Researcher: The target is Cas5/CasD, a type I-E CRISPR-associated protein from Chloroflexota.

Its sequence is: MPTLLLQCVAPLQSWDTQSRFGVRATGREPSKSGVVGLLCAALGRPRTEPVDDLATLRMGVRVDKEGQILRDWHTAGKGGYLKASGSVERKNLITSTRYYLSDAAFLVGLESDDLPLLKQLHAALSNPHWMLFLGRKACPPSLPPYLADGLKEESGLLNVLAAYPWLGRNQKQYDSLIQVRVVLEDDAGSQVFHDHPISFEKGNRQFAPRRASTTFIEKPPFHQVPGTSEVPGTLSKEEN

The starting nanobody is: EVQLVESGGGLVQAGGSLRLSCVASGIDLGIGPNAWYRQPPGNERDWVATILQDKQFYADSVKGRFTVSRDNAKNTLYLQMNSLEPEDTATYYCWDDDEDIWGQGTLVTVSS

Predicted structure:
Amino acid sequence: MPTLLLQCVAPLQSWDTQSRFGVRATGREPSKSGVVGLLCAALGRPRTEPVDDLATLRMGVRVDKEGQILRDWHTAGKGGYLKASGSVERKNLITSTRYYLSDAAFLVGLESDDLPLLKQLHAALSNPHWMLFLGRKACPPSLPPYLADGLKEESGLLNVLAAYPWLGRNQKQYDSLIQVRVVLEDDAGSQVFHDHPISFEKGNRQFAPRRASTTFIEKPPFHQVPGTSEVPGTLSKEEN
Amino acid sequence: EVQLVESGGGLVQAGGSLRLSCVASGIDLGIGPNAWYRQPPGNERDWVATILQDKQFYADSVKGRFTVSRDNAKNTLYLQMNSLEPEDTATYYCWDDDEDIWGQGTLVTVSS
């Protein structure tokens, strides 16, 4: 079954799987709603259009760099004292807390037998209609999500994720790596995420539960010779 | 009433420097992340730099040449641009996460 690969590599990412008033937590890997939202942006699909076709893609995530949780909090709004709950009288200052993943890297696989759809998405990622971001507008990608070799027509989701080269470039980091975490959509899985997109429509955002399972695989192949960031034929980029 | 106003753009020779300013009114900067974006002529808006608390993040194309900073007392976001190149020619925009608003932009032209 065909699989489309994309990458989520940035200094900041935020994959909100559950929001509460005043607190915007992040998952430890890309959410399905976040990835489908990214695909909609690439296609130029407005929030008023259905997402049923994209929501049926079977998603898997290979975690190449786990990153670190970065907490962003603040206690003040306009004029100093503000309550976001709508009622602020004789209470503590309002805190707004947002969580980000810093220095994370993810390989995302989208499996479907709808090869024309995957080809359309692959093309859209190469020339996005709207600006792409990794969860929130504050989280622009540092590398394009587009992978020129990302469309894999003959292999299953886990096999494709296992075979694709490690997204990191640092040889020392790779040498210390033993295995990578993979989260797969799985109807029999024990994990539940509330991120299956039903509607992105303003005022009517709806999400359903999605089941997944976690496995660990042997570290994927390393791409290149120590001290270089690319192999001939790939886009050159200095790693920092 | 709530607005961001960029200034400091202009014409500069390659290798030169400019400092952009973004003054906020009606809101306080620094409640969430603040960022600079740029739109080269005929192209899409590209991310340049973000400041989040005490941390700064940069696009690879500007890393080492540009510095983002914020002065909360003046309610102003800055972008110091050094070693400018012709490909830095763009309209530069200030962005605030908390209100999700953009400034009107300031044009930077880098001549070869």

Where does it sit?

Modeller: On a site made mostly of loops, including hydrophobic target P11 and L12 and basic R98, R136 and K137, with L70 and Y100 contributed by strands. Every structure and binding outcome here is computed, not measured. Numbering is sequential along each chain, not an antibody scheme.

Researcher: What does P33->D + F57->V do to the nanobody?

Modeller: It is predicted to weaken binding greatly, so the starting design stays. P33 in CDR1 rests on target A138, and F57 in CDR2 covers target P11 and L12. The variant has no reliable pose, so lost hydrophobic packing is only a possible cause.

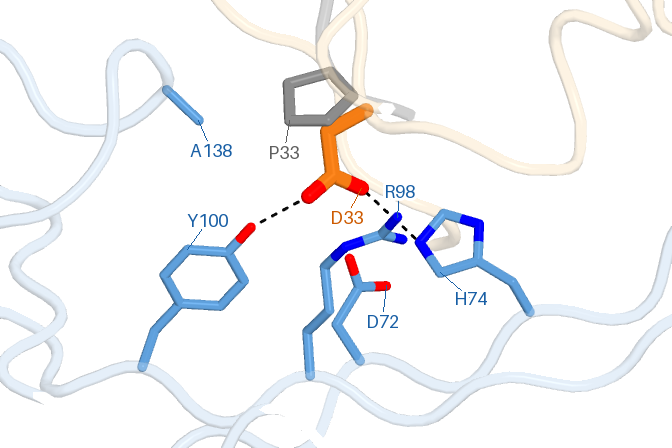
P33->D near target Y100 and A138, with the old side chain gray, the new one orange and target residues blue. In every panel, a dashed line is a polar contact in that particular model; a bond that most other predictions lack is treated as absent in the text.

Researcher: And I31->G + D98->N?

Modeller: This better predicted binder becomes the current lead. In CDR1, glycine gives up isoleucine's packing on target H74 but keeps the backbone hydrogen bond to it. In CDR3, position 98 trades a salt bridge with target R98 for packing and a hydrogen bond with H74. Removing the isoleucine may make room for asparagine, but neither substitution is isolated.

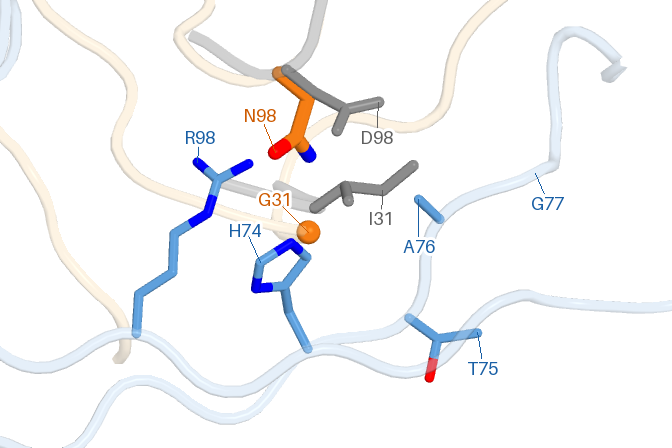
I31->G + D98->N beside target H74, T75 and R98.

Researcher: How about D28->T + F57->Y?

Modeller: Predicted binding weakens. D28 in CDR1 of the current lead forms a salt bridge with target K78, whereas threonine makes no lasting contact. Tyrosine still covers target P11 and L12, so the lost charge pair is the likelier cause.

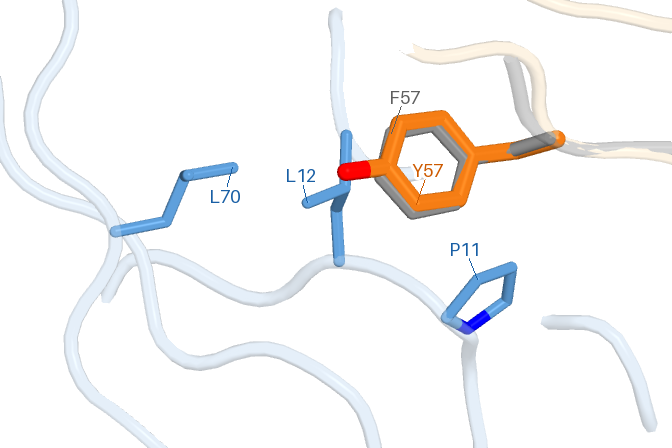
F57->Y beside target P11, L12 and L70.

Researcher: What about F57->L + D100->P?

Modeller: That is a far poorer predicted binder, with no dependable placement. It removes the ring on target P11 and L12 and the CDR3 carboxylate paired with target K137. Proline might also distort the loop.

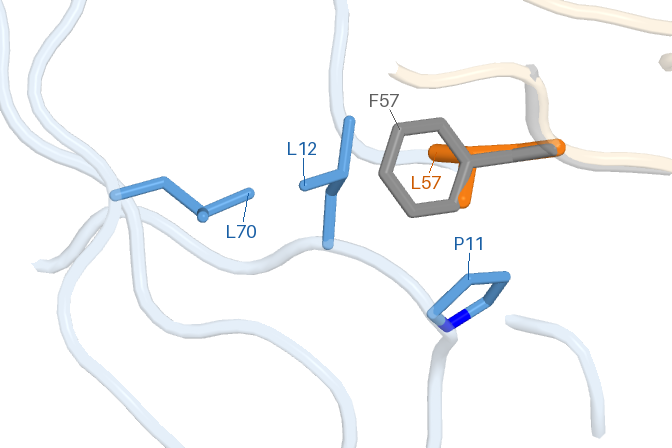
F57->L, laid onto the earlier pose, near target P11, L12 and L70.

Researcher: D28->H + L52->M?

Modeller: The pair is predicted to weaken binding. In CDR2, methionine keeps leucine's contacts with target L12, D72 and Y100 and adds L70. However, the salt bridge to target K78 disappears, as does binder G31's hydrogen bond to target H74. These losses may outweigh the extra packing.

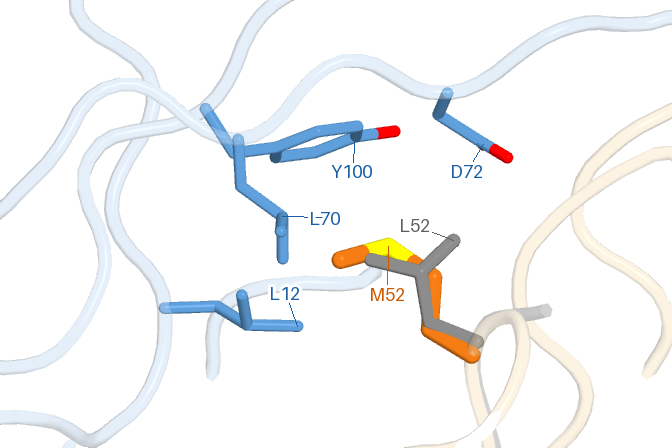
L52->M among target L12, L70, D72 and Y100.

Researcher: How does G31->N + D100->S fare?

Modeller: Modelled binding is weaker. N31 loses the backbone bond to target H74 and only grazes D72, while S100 gives up the salt bridge to target K137 and brushes R136. Other contacts rearrange too, but a neutral serine plausibly suits this basic patch less well.

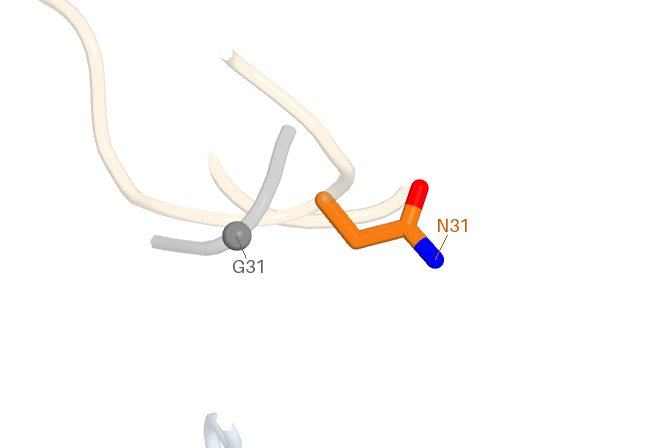
G31->N, with the old binder laid onto the new pose and no target residue near enough to draw.

Researcher: And P33->A + D100->E?

Modeller: This is predicted to strengthen binding and becomes the current lead. The pose shifts, and A33 packs against target Y100 instead of A138, adding a backbone hydrogen bond, perhaps because alanine has the amide hydrogen that proline lacks. The longer E100 pairs with target R136 instead of K137. Binder A35 and T50 now engage target A138, although binder D97 loses its salt bridge to target R98. Either substitution could be responsible.

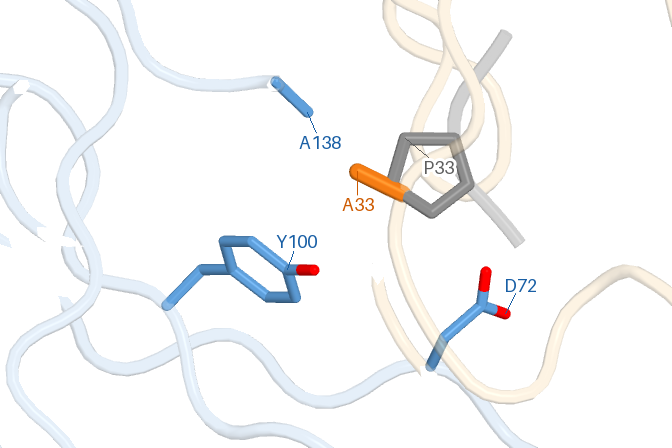
P33->A beside target D72, Y100 and A138.

Researcher: What comes of G26->L + N98->W + E99->T?

Modeller: A poorer predicted binder. Positions 26 in CDR1 and 99 in CDR3 make no stable contact before or after. Tryptophan keeps the backbone bond to target R98, loses asparagine's side-chain bond to it, and reaches target H74 and S96. The broader contacts do not readily explain the decline.

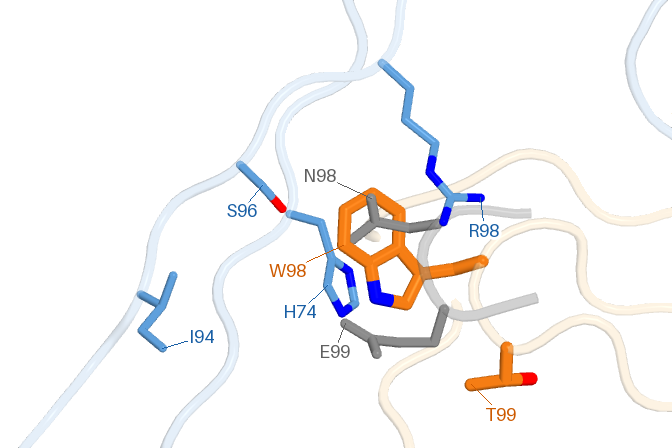
N98->W + E99->T near target H74, S96 and R98.

Researcher: F57->I + D97->R?

Modeller: Predicted binding falls sharply, and no trustworthy pose emerges. D97 in CDR3 hydrogen-bonds to target Y100 and the A138 backbone while lying against R136. Arginine there could bring crowding and charge repulsion, though losing the ring at binder position 57 may also matter.

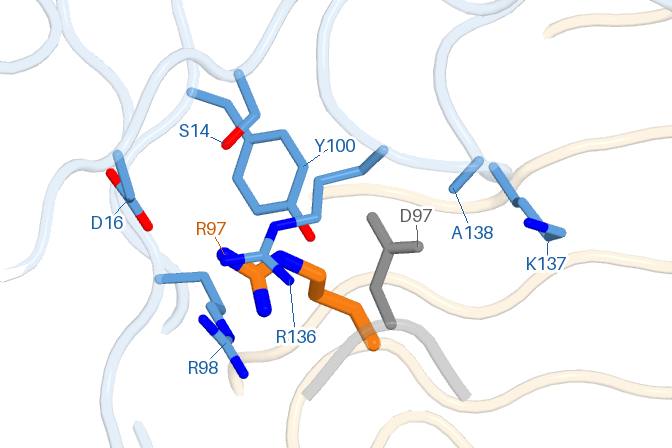
D97->R, laid onto the earlier pose, among target R98, Y100, R136 and A138.

Researcher: What about D28->Q + G30->N + F57->W?

Modeller: Predicted binding is about level, so the current lead stays. D28 has no steady partner in this lead, and glutamine merely skims target T75. CDR1 position 30 brushes target D72 and W73 either way. Tryptophan still covers target P11 and L12, suggesting that a larger ring fits.

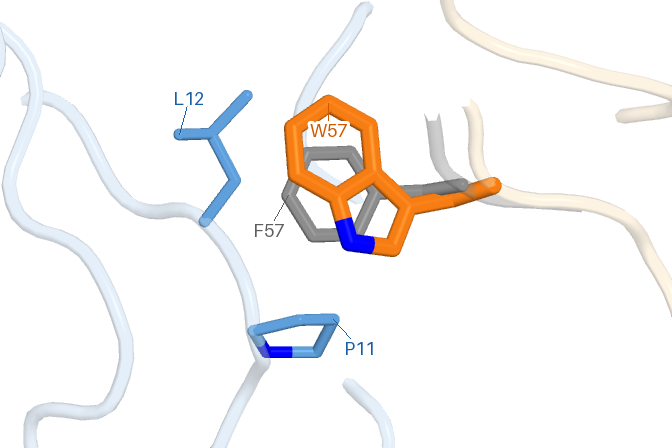
F57->W beside target P11 and L12.

Researcher: And L52->I + K55->Y + W95->F?

Modeller: Together they are predicted to weaken binding severely. In CDR2, I52 loses target L70, which Y55 touches as lysine did. In CDR3, F95 still meets target K137. Yet the pose shifts, and binder A33, A35 and Y37 lose interactions with target Y100, A138 and K137, respectively, despite new polar contacts elsewhere. Side-chain shape may set how the whole nanobody sits.

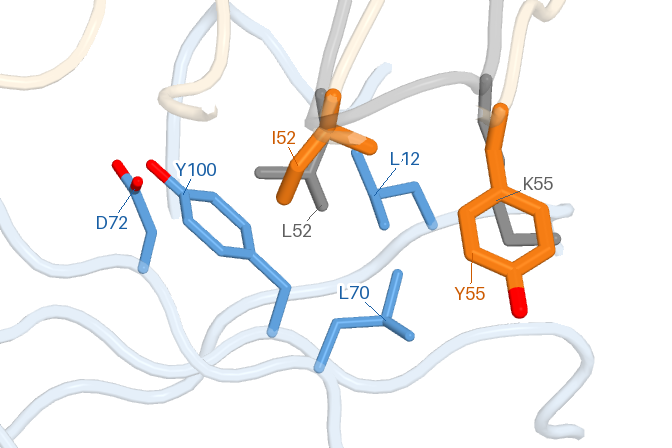
L52->I + K55->Y near target L12, L70, D72 and Y100.

Researcher: How does A33->W + Q53->D do?

Modeller: It is a much poorer predicted binder and cannot be placed reliably. Tryptophan may be too large where alanine meets target Y100. In CDR2, aspartate replaces a glutamine bonded to the backbone of target R71, and could repel neighboring D72.

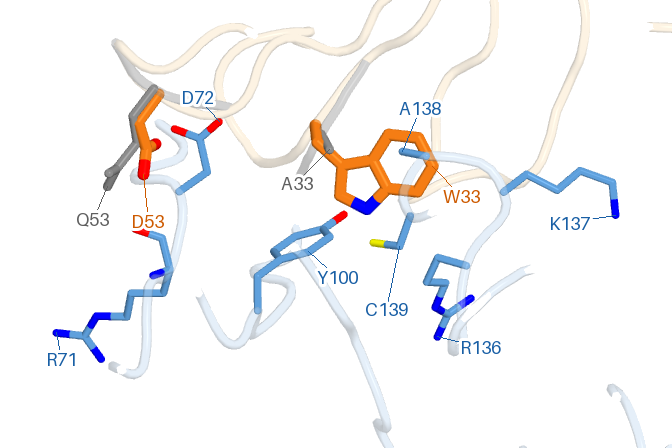
A33->W + Q53->D, laid onto the earlier pose, near target R71, D72, Y100 and A138.

Researcher: D28->T + G32->S + Q53->L?

Modeller: Predicted binding strengthens, making this the current lead. T28 only grazes target Y81. In CDR1, S32 rests against target R98 and Y100, which glycine hardly reached. L53 exchanges the hydrogen bond to target R71 for packing against D72. A closer fit may explain the gain, but no single substitution can be credited.

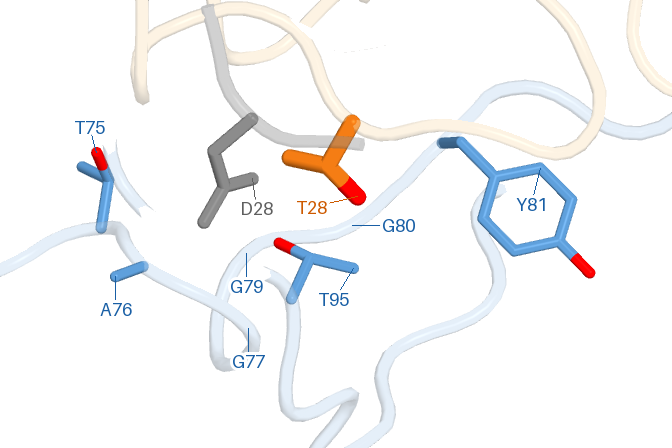
D28->T near target T75 and Y81.

Researcher: What does Q56->T + F57->Y do?

Modeller: It leaves predicted binding essentially unchanged and is not kept. CDR2 position 56 has no lasting contact either way, and tyrosine covers target P11 and L12 like phenylalanine. That supports attributing the earlier tyrosine variant's decline to the lost salt bridge.

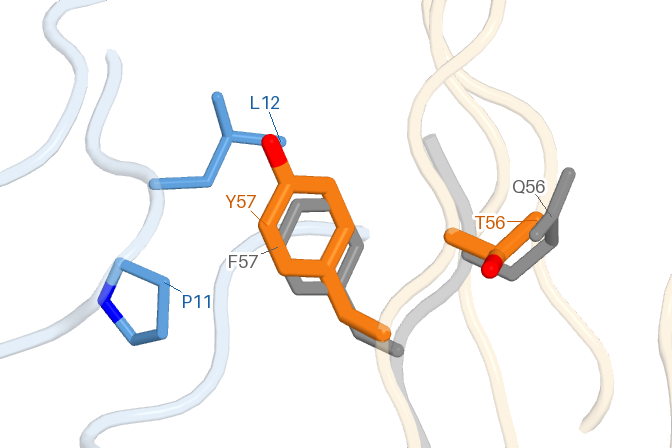
Q56->T + F57->Y beside target P11 and L12.

Researcher: And S32->G + E99->A?

Modeller: The variant is a comparable predicted binder, so the current lead keeps S32 and E99. Glycine retains only a glancing contact with target Y100, and position 99 still has no steady partner. Serine's packing therefore seems dispensable, hinting that T28 or L53 contributed more to the earlier gain.

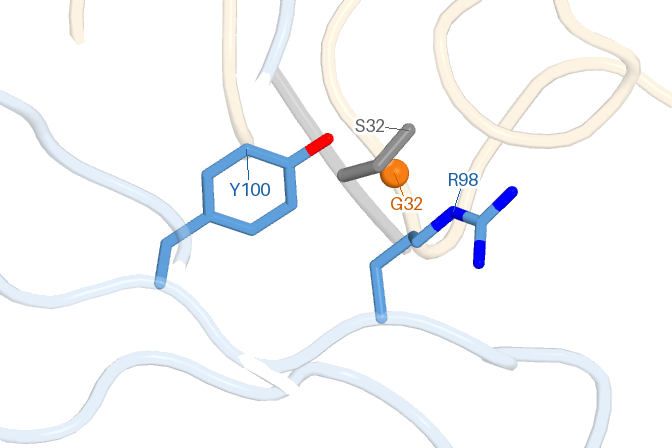
S32->G beside target R98 and Y100.

Researcher: What about F57->D + N98->Q?

Modeller: Binding is predicted to weaken. D57 touches target P11 but loses L12, while Q98 keeps the backbone bond to target R98 and adds a hydrogen bond to S96. A small, charged side chain on a hydrophobic patch is the likelier liability.

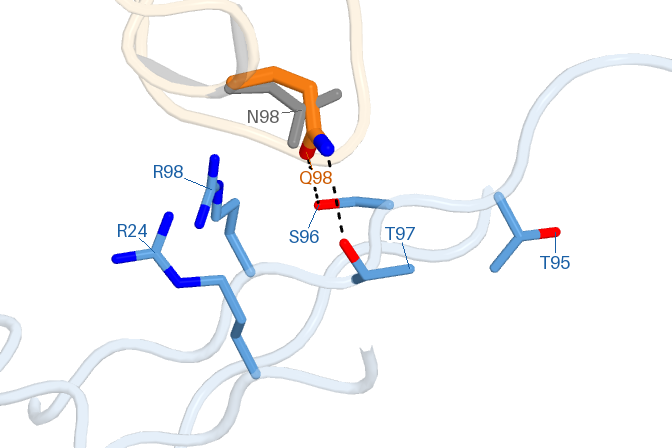
N98->Q near target R24, S96 and R98.

Researcher: Which design is best overall?

Modeller: The one carrying D28->T + I31->G + G32->S + P33->A + Q53->L + D98->N + D100->E. It is a far better predicted binder than the start, with a confidently modelled interface.

Its sequence is: EVQLVESGGGLVQAGGSLRLSCVASGITLGGSANAWYRQPPGNERDWVATILLDKQFYADSVKGRFTVSRDNAKNTLYLQMNSLEPEDTATYYCWDDNEEIWGQGTLVTVSS

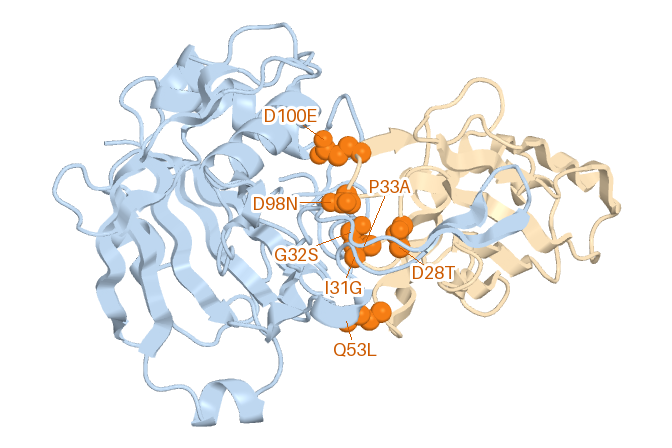
The final complex, with the target pale blue, the binder pale orange and side chains that differ from the start as orange spheres.

Researcher: So what does this target want from a binder?

Modeller: The predictions favor hydrophobic cover on one patch and acidic partners on another, though these are inferences from combined substitutions. Target P11 and L12 suit an aromatic ring at binder position 57, while binder L52 spans target L12, L70 and Y100. Around target R136, they favor binder D97 for hydrogen bonds and E100 for a salt bridge, with binder Y37 and W95 against target K137.

They also favor small CDR1 residues, G31 and A33, whose backbones bond to target R98 and Y100. Leucine suits binder position 53, and asparagine suits 98.

Variants with bulk or charge at binder position 33, a nonaromatic residue at 57, arginine at 97 or no acid at 100 all fare worse in the predictions, as does reshaping 52, 55 and 95 together. Larger residues at 98 reach more of the target, yet both such variants are poorer predicted binders, so extra contact alone is a poor guide.